The target is the head decoration protein from Enterobacter: MTTESCQPDDFFVGPDVTTTTGIMASGVNIAKYTPVMIDATAGTFKSWDGTPGKAVGITAMAVNASAGQLEFSYYNSGTFRANYLNWSADAVKRKSAFAGTPVSIQE

The starting binder is a nanobody, numbered sequentially along its chain: QVQLQESGGGLVEAGGSLRLSCLGSGLFSSINEVGWFRQAPGKEREFVASIFLGTGSTNYADSVKGRFTISRDNAKNTVYLQMSSLKPEDTAVYYCAGYAKYSDAVWGQGTQVTVSS

Modelled complex:
Amino acid sequence: MTTESCQPDDFFVGPDVTTTTGIMASGVNIAKYTPVMIDATAGTFKSWDGTPGKAVGITAMAVNASAGQLEFSYYNSGTFRANYLNWSADAVKRKSAFAGTPVSIQE
Amino acid sequence: QVQLQESGGGLVEAGGSLRLSCLGSGLFSSINEVGWFRQAPGKEREFVASIFLGTGSTNYADSVKGRFTISRDNAKNTVYLQMSSLKPEDTAVYYCAGYAKYSDAVWGQGTQVTVSS
Repeated sequence: MTTESCQPDDFFVGPDVTTTTGIMASGVNIAKYTPVMIDATAGTFKSWDGTPGKAVGITAMAVNASAGQLEFSYYNSGTFRANYLNWSADAVKRKSAFAGTPVSIQE
Repeated sequence: QVQLQESGGGLVEAGGSLRLSCLGSGLFSSINEVGWFRQAPGKEREFVASIFLGTGSTNYADSVKGRFTISRDNAKNTVYLQMSSLKPEDTAVYYCAGYAKYSDAVWGQGTQVTVSS
């Protein structure tokens, strides 16, 4: 066993992280550690589009739903380091992405 | 206390096949999803495929879709990656990772796959 070659990401801040599952919308192909939101009409998940307060979780692995919707794991509570997240919105929108949820982002 | 051990790597010619195994021990029943990842020298680790152990739902990277198949045998605490139509670009160390509530992933030690042209 070589701990240096398999060292986990330092993504979590503290111990109180929970996961759950959802269904990723057809056509979505996104990396791990990507903020996600729910499509209010379809009830499926997609990548967070930058709308403040609409992010509800963070993908635990890459999700490739390009051929059809599929089940995926996401973190739905906890504190996470911002520098691991795959998002492109400006810094102001990022601060409010998870507002009102049990997900917190540490800069 | 979950431990994962990969096996089945080796040297194979382009167009060939290999089956990788990821054997879980300890509290493996706590694992909800198992993923395969690979890392070539000088590159970042990349996702290959994953499977939910409860439902059997699978997820594949575009680069391997149609060539690789992930499967599980819950009675043996084992997840398989069947690789076919192998290309030199598939050369990497392959890792399995297990994902459970309240923790980061648990990683295996890796197994080398080398695809010769």

Every structure and binding outcome here comes from a prediction, and none was measured.

The first trial made the change T55->Y in the binder's CDR2. The bottom line was poorer predicted binding than for the starting design, which served as the reference. A small hydroxyl-bearing side chain had become a large aromatic one, but neither design settled convincingly on the target, so no contact could explain the difference. T55 stayed.

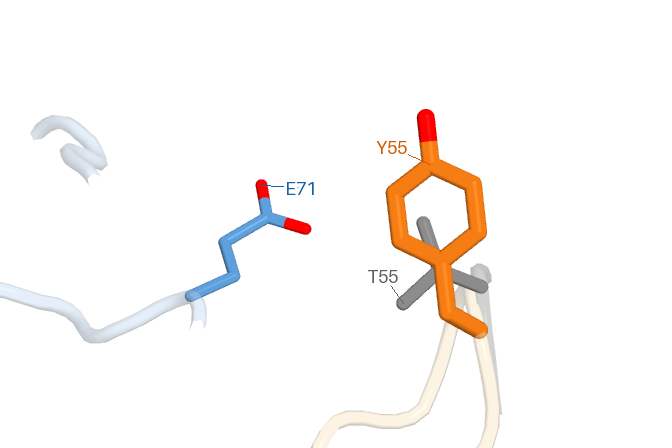
T55->Y with target E71, showing the old side chain in gray, the new one in orange and the target in blue, as in all the close-ups. Only one of the repeated predictions is pictured each time, with dashes for its possible hydrogen bonds; the text counts only contacts that most of the models share.

Trial 2 combined F52->Q and T55->D, both in CDR2. The double mutant was expected to bind less avidly than the reference. It gave up an aromatic ring and added a negative charge, again without a reliable binding pose. The loss could not be assigned to either change alone, and both were dropped.

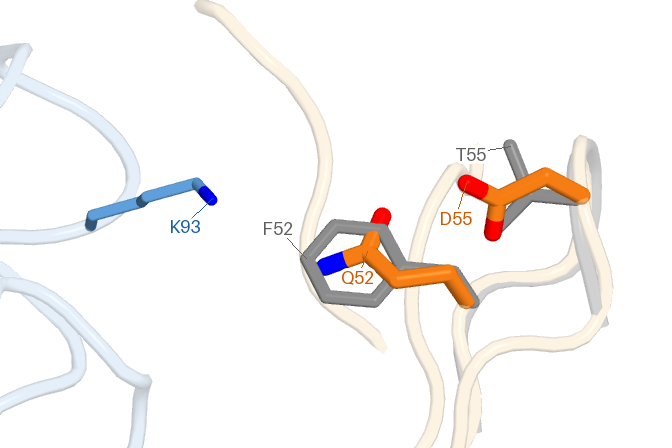
F52->Q and T55->D with target K93, the old binder laid onto the new pose.

Applied to CDR3 in trial 3, Y102->R was predicted to be beneficial for binding. The nanobody now had a credible position on the target, though R102 itself only grazed target P15, V17 and T18. Such light contact did not explain the gain. R102 was carried forward in the new reference.

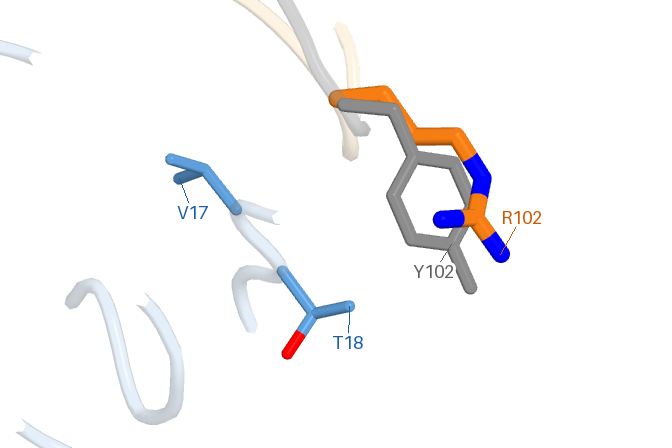
Y102->R with target V17 and T18.

Trial 4 tested E33->R in CDR1, and the verdict was far poorer predicted binding. E33 had rested against target M61 and hydrogen-bonded to target S73, whereas the arginine variant could not be placed with confidence. Glutamate can accept a hydrogen bond from a serine hydroxyl, and a longer, positively charged donor was probably a poor substitute in that space. E33 was kept.

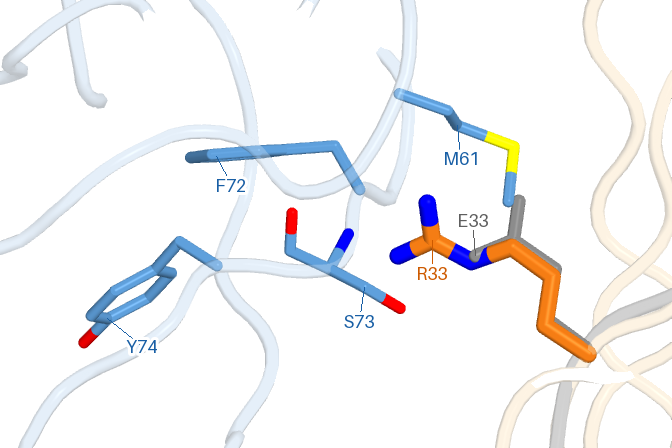
E33->R with target M61, F72, S73 and Y74, the variant laid onto the earlier design's pose.

In trial 5, the CDR2 mutant N59->V was expected to bind far less avidly than the reference. N59 had hydrogen-bonded to the backbone of A62 and N64 in a target loop while leaning on target L70. With valine, the pose became uncertain. The likely cause was the missing amide, since a hydrocarbon side chain offers nothing to polar backbone groups. The change was discarded.

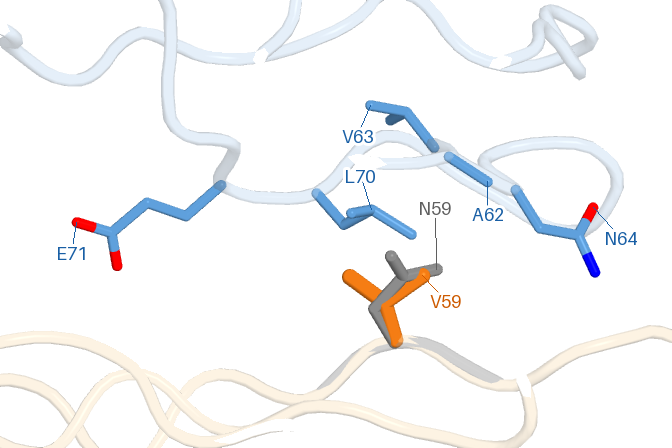
N59->V with target A62, V63, N64, L70 and E71, the variant laid onto the earlier design's pose.

At the same position, trial 6's N59->L was predicted to be highly detrimental to binding. Leucine is closer to asparagine in shape and could in principle suit target L70, yet it too left the binder without a dependable pose. The two results together suggested that the hydrogen bonds to the target backbone mattered more here than hydrophobic packing. N59 remained.

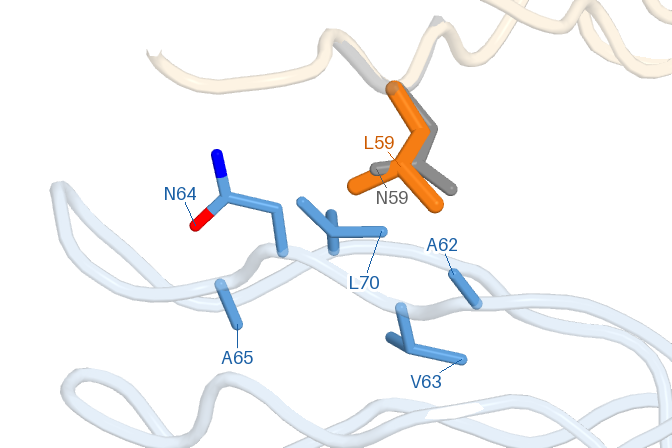
N59->L with target A62, V63, N64, A65 and L70, the variant laid onto the earlier design's pose.

Trial 7 made the change Y99->W in CDR3, and the upshot was greatly improved predicted binding. The tyrosine had packed against target M61. Tryptophan kept that contact, extended it to target A60 and Y75, and formed a hydrogen bond with Y75, as did the binder's D104. The indole seemed well suited to this patch, offering a broader nonpolar face along with an NH donor. W99 joined the reference.

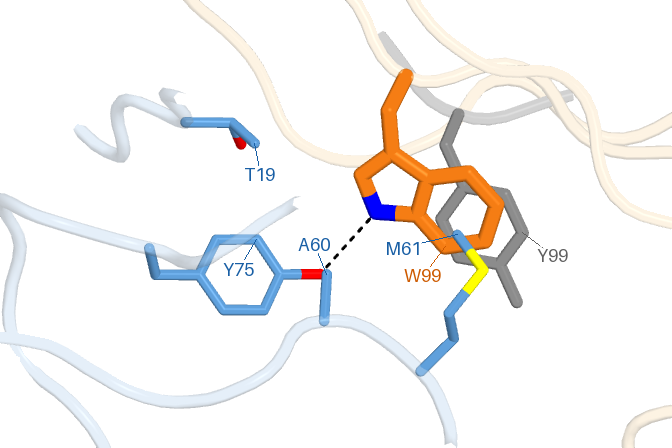
Y99->W with target T19, A60, M61 and Y75.

The F52->Y mutant of trial 8 was expected to bind much less avidly than the reference. In CDR2, F52 had lain against T21, E71 and F72 on the target's strands, and adding just a hydroxyl left the model unsure where the binder sat. The site may have had no room at the tip of the ring, or no partner for a buried polar group. F52 stayed.

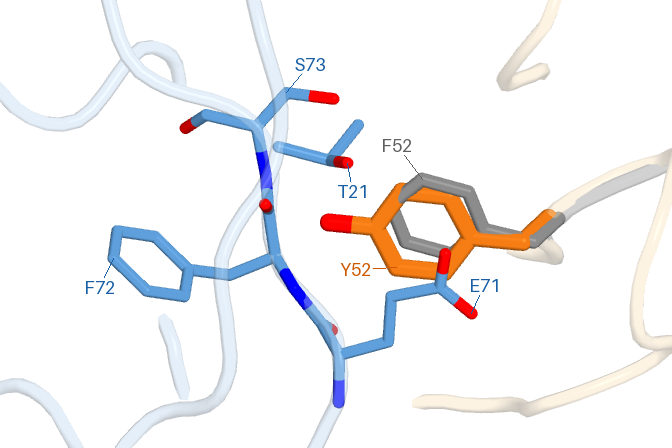
F52->Y with target T21, E71, F72 and S73, the variant laid onto the earlier design's pose.

Applied to CDR3 in trial 9, S103->W was predicted to be roughly neutral for binding. S103 had made a backbone-to-backbone hydrogen bond with target V17, while tryptophan only brushed target V17 and T19. The large ring apparently found little to pack against, and the contacts did not show why losing the bond cost so little. The reference kept S103.

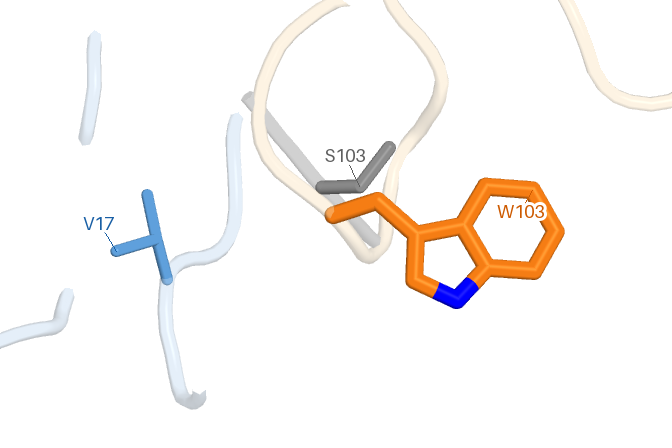
S103->W with target V17.

For S57->K in CDR2, the bottom line of trial 10 was much poorer predicted binding. S57 had hydrogen-bonded to target E71. Lysine might seem a natural partner for that glutamate, but the variant had no trustworthy pose. A short hydroxyl probably fitted a gap that a long, flexible side chain could not, whatever its charge. S57 was retained.

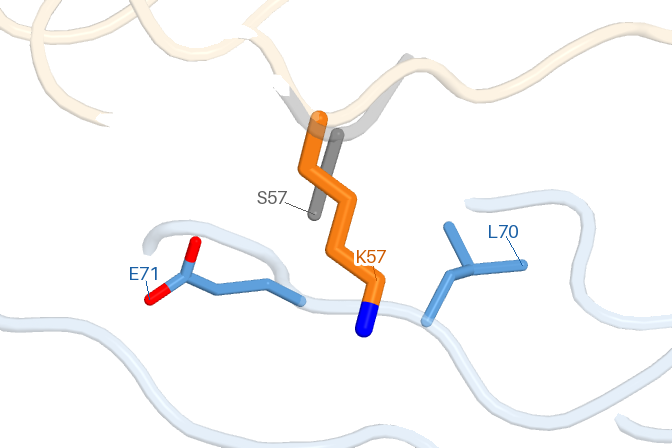
S57->K with target L70 and E71.

In trial 11, the CDR3 mutant W99->A was expected to bind far less avidly than the reference. A methyl group could replace neither the packing against target A60, M61 and Y75 nor the hydrogen bond to Y75, and the pose lost its certainty. With tryptophan ahead of both tyrosine and alanine, position 99 appeared to need a large aromatic surface. W99 stayed.

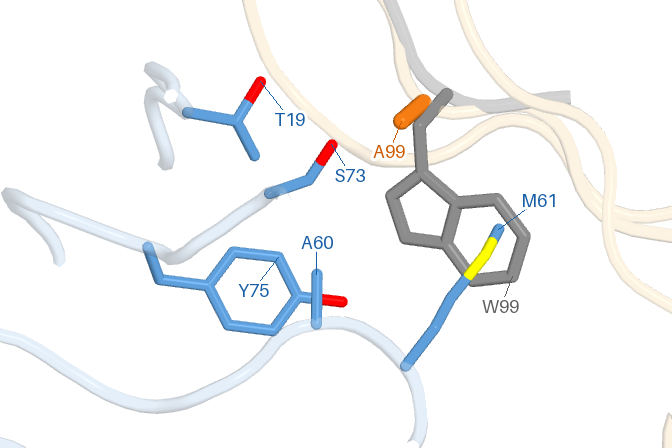
W99->A with target T19, A60, M61, S73 and Y75.

Trial 12 returned to F52->Q, this time alone, and it was predicted to be highly detrimental to binding. The ring's packing against target T21, E71 and F72 gave way to a complex that could not be modelled reliably. A flexible, polar amide was presumably a poor replacement for a flat, nonpolar face. The reference was unchanged.

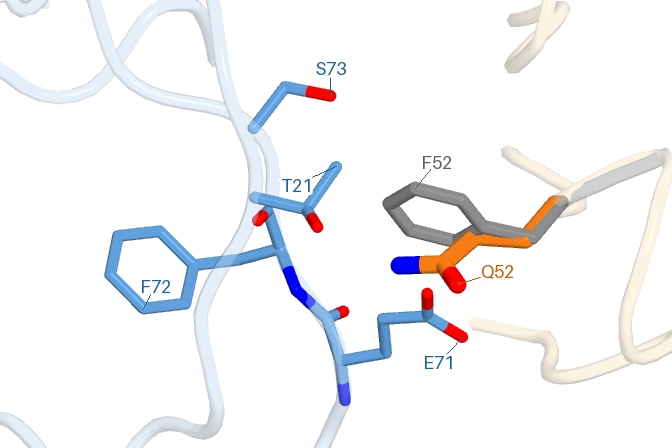
F52->Q with target T21, E71, F72 and S73, the variant laid onto the earlier design's pose.

Trial 13 made the change D104->G in CDR3, and the result was improved predicted binding. The aspartate had packed against target F12 and hydrogen-bonded to target Y75, whereas glycine made only glancing contact with target V17 and Y75. Elsewhere, the binder's R45 no longer sat close to the similarly charged target K32. Relief of that repulsion, or removal of a charge beside an aromatic ring, may have outweighed the lost contacts. G104 was carried forward.

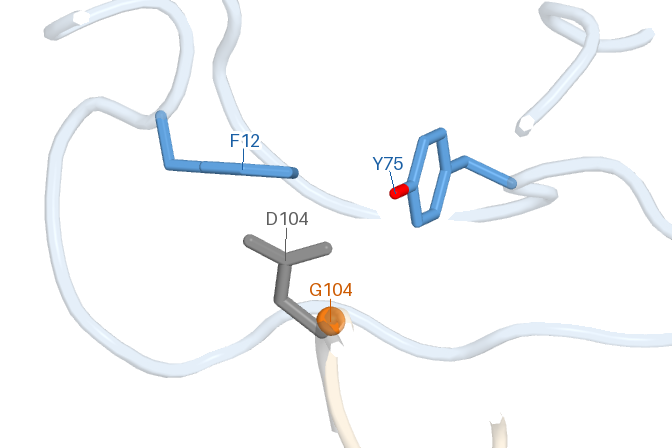
D104->G with target F12 and Y75.

The CDR1 mutant N32->F of trial 14 was expected to bind more avidly than the reference. N32 had made no consistent contact with the target, but phenylalanine packed against target T19 and T21. Threonines carry methyl groups as well as hydroxyls, and the ring probably took advantage of nonpolar strand surface that asparagine had left unused. F32 entered the reference.

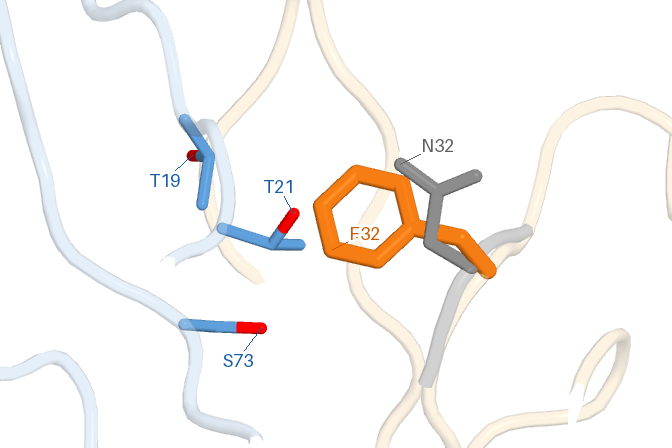
N32->F with target T19, T21 and S73.

Applied together to CDR3 in trial 15, A100->P and S103->G were predicted to be beneficial for binding. Proline, like the alanine before it, only skimmed target T19. The backbone of S103 had by now been hydrogen-bonding to target T19, and that of G103 paired with the backbone of target V17 instead. The binder's framework residue D62 also gained a hydrogen bond to target N29. Proline restricts a backbone and glycine frees it, so the pair may have helped the loop lie along the target strand. Neither could be credited alone, and both were kept.

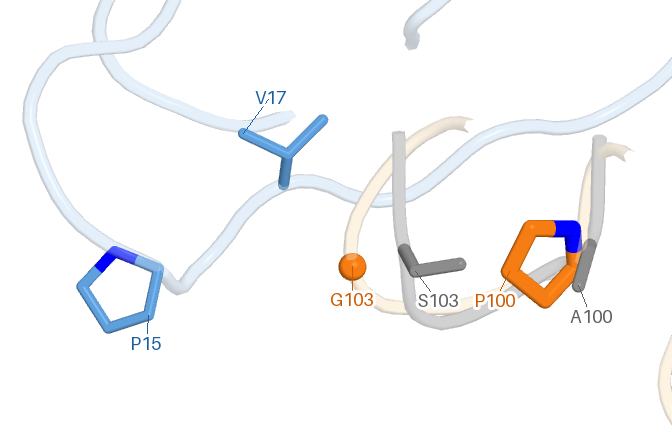
A100->P and S103->G with target P15 and V17.

Trial 16 tested F52->L in CDR2, and the bottom line was poorer predicted binding. Leucine still packed against target E71 but lost the ring's contacts with target T21 and F72. The binder's T55 and S57 also lost their hydrogen bonds to E71. This suggested that hydrophobicity alone was not enough, and that the phenyl ring helped hold its CDR2 neighbors in position. F52 stayed.

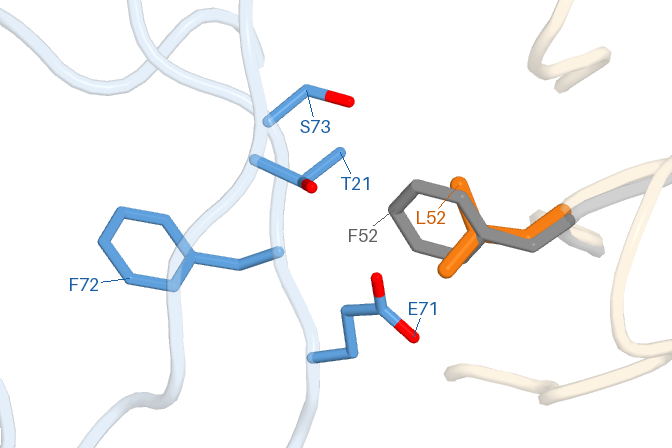
F52->L with target T21, E71, F72 and S73.

The best design overall came from trial 15 and carried N32->F, Y99->W, A100->P, Y102->R, S103->G and D104->G. It had a confidently modelled interface and was predicted to bind far better than the starting nanobody.

Its sequence was: QVQLQESGGGLVEAGGSLRLSCLGSGLFSSIFEVGWFRQAPGKEREFVASIFLGTGSTNYADSVKGRFTISRDNAKNTVYLQMSSLKPEDTAVYYCAGWPKRGGAVWGQGTQVTVSS

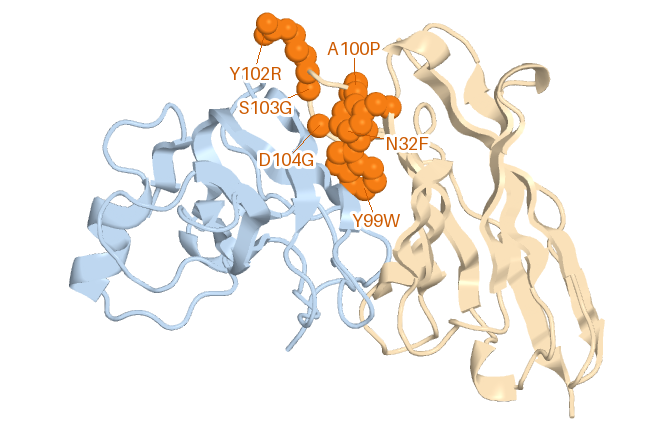
The whole final complex, with the target in pale blue, the binder in pale orange and the side chains that differ from the start as orange spheres.

For this target, the predictions favor well-fitted aromatic side chains at three binder positions. Tryptophan at 99 covers target A60 and M61 and hydrogen-bonds to Y75. Phenylalanine at 52 lies against target T21, E71 and F72, and phenylalanine at 32 against target T19, T21 and S73. The framework adds packing, with binder F37 and F47 both meeting target M61.

Around those rings, the predictions favor precisely placed polar groups: glutamate at 33 for target S73, asparagine at 59 for the backbone of target A62 and N64, and short hydroxyl side chains at 55 and 57 for target E71. Binder Q39, Y60 and D62, which were never varied, add hydrogen bonds to the target's loops. Beyond W99, CDR3 works mainly through its backbone, pairing binder K101 with target T19 and G103 with target V17. The favored loop has arginine at 102, glycine at 104, and proline at 100 together with glycine at 103.

The predictions argue against long, positive side chains at binder positions 33 and 57, hydrophobic replacements for N59, smaller residues at 99, and tyrosine, glutamine or leucine at 52. They also give no reason to add bulk at 103, where a large ring brought no expected gain in binding.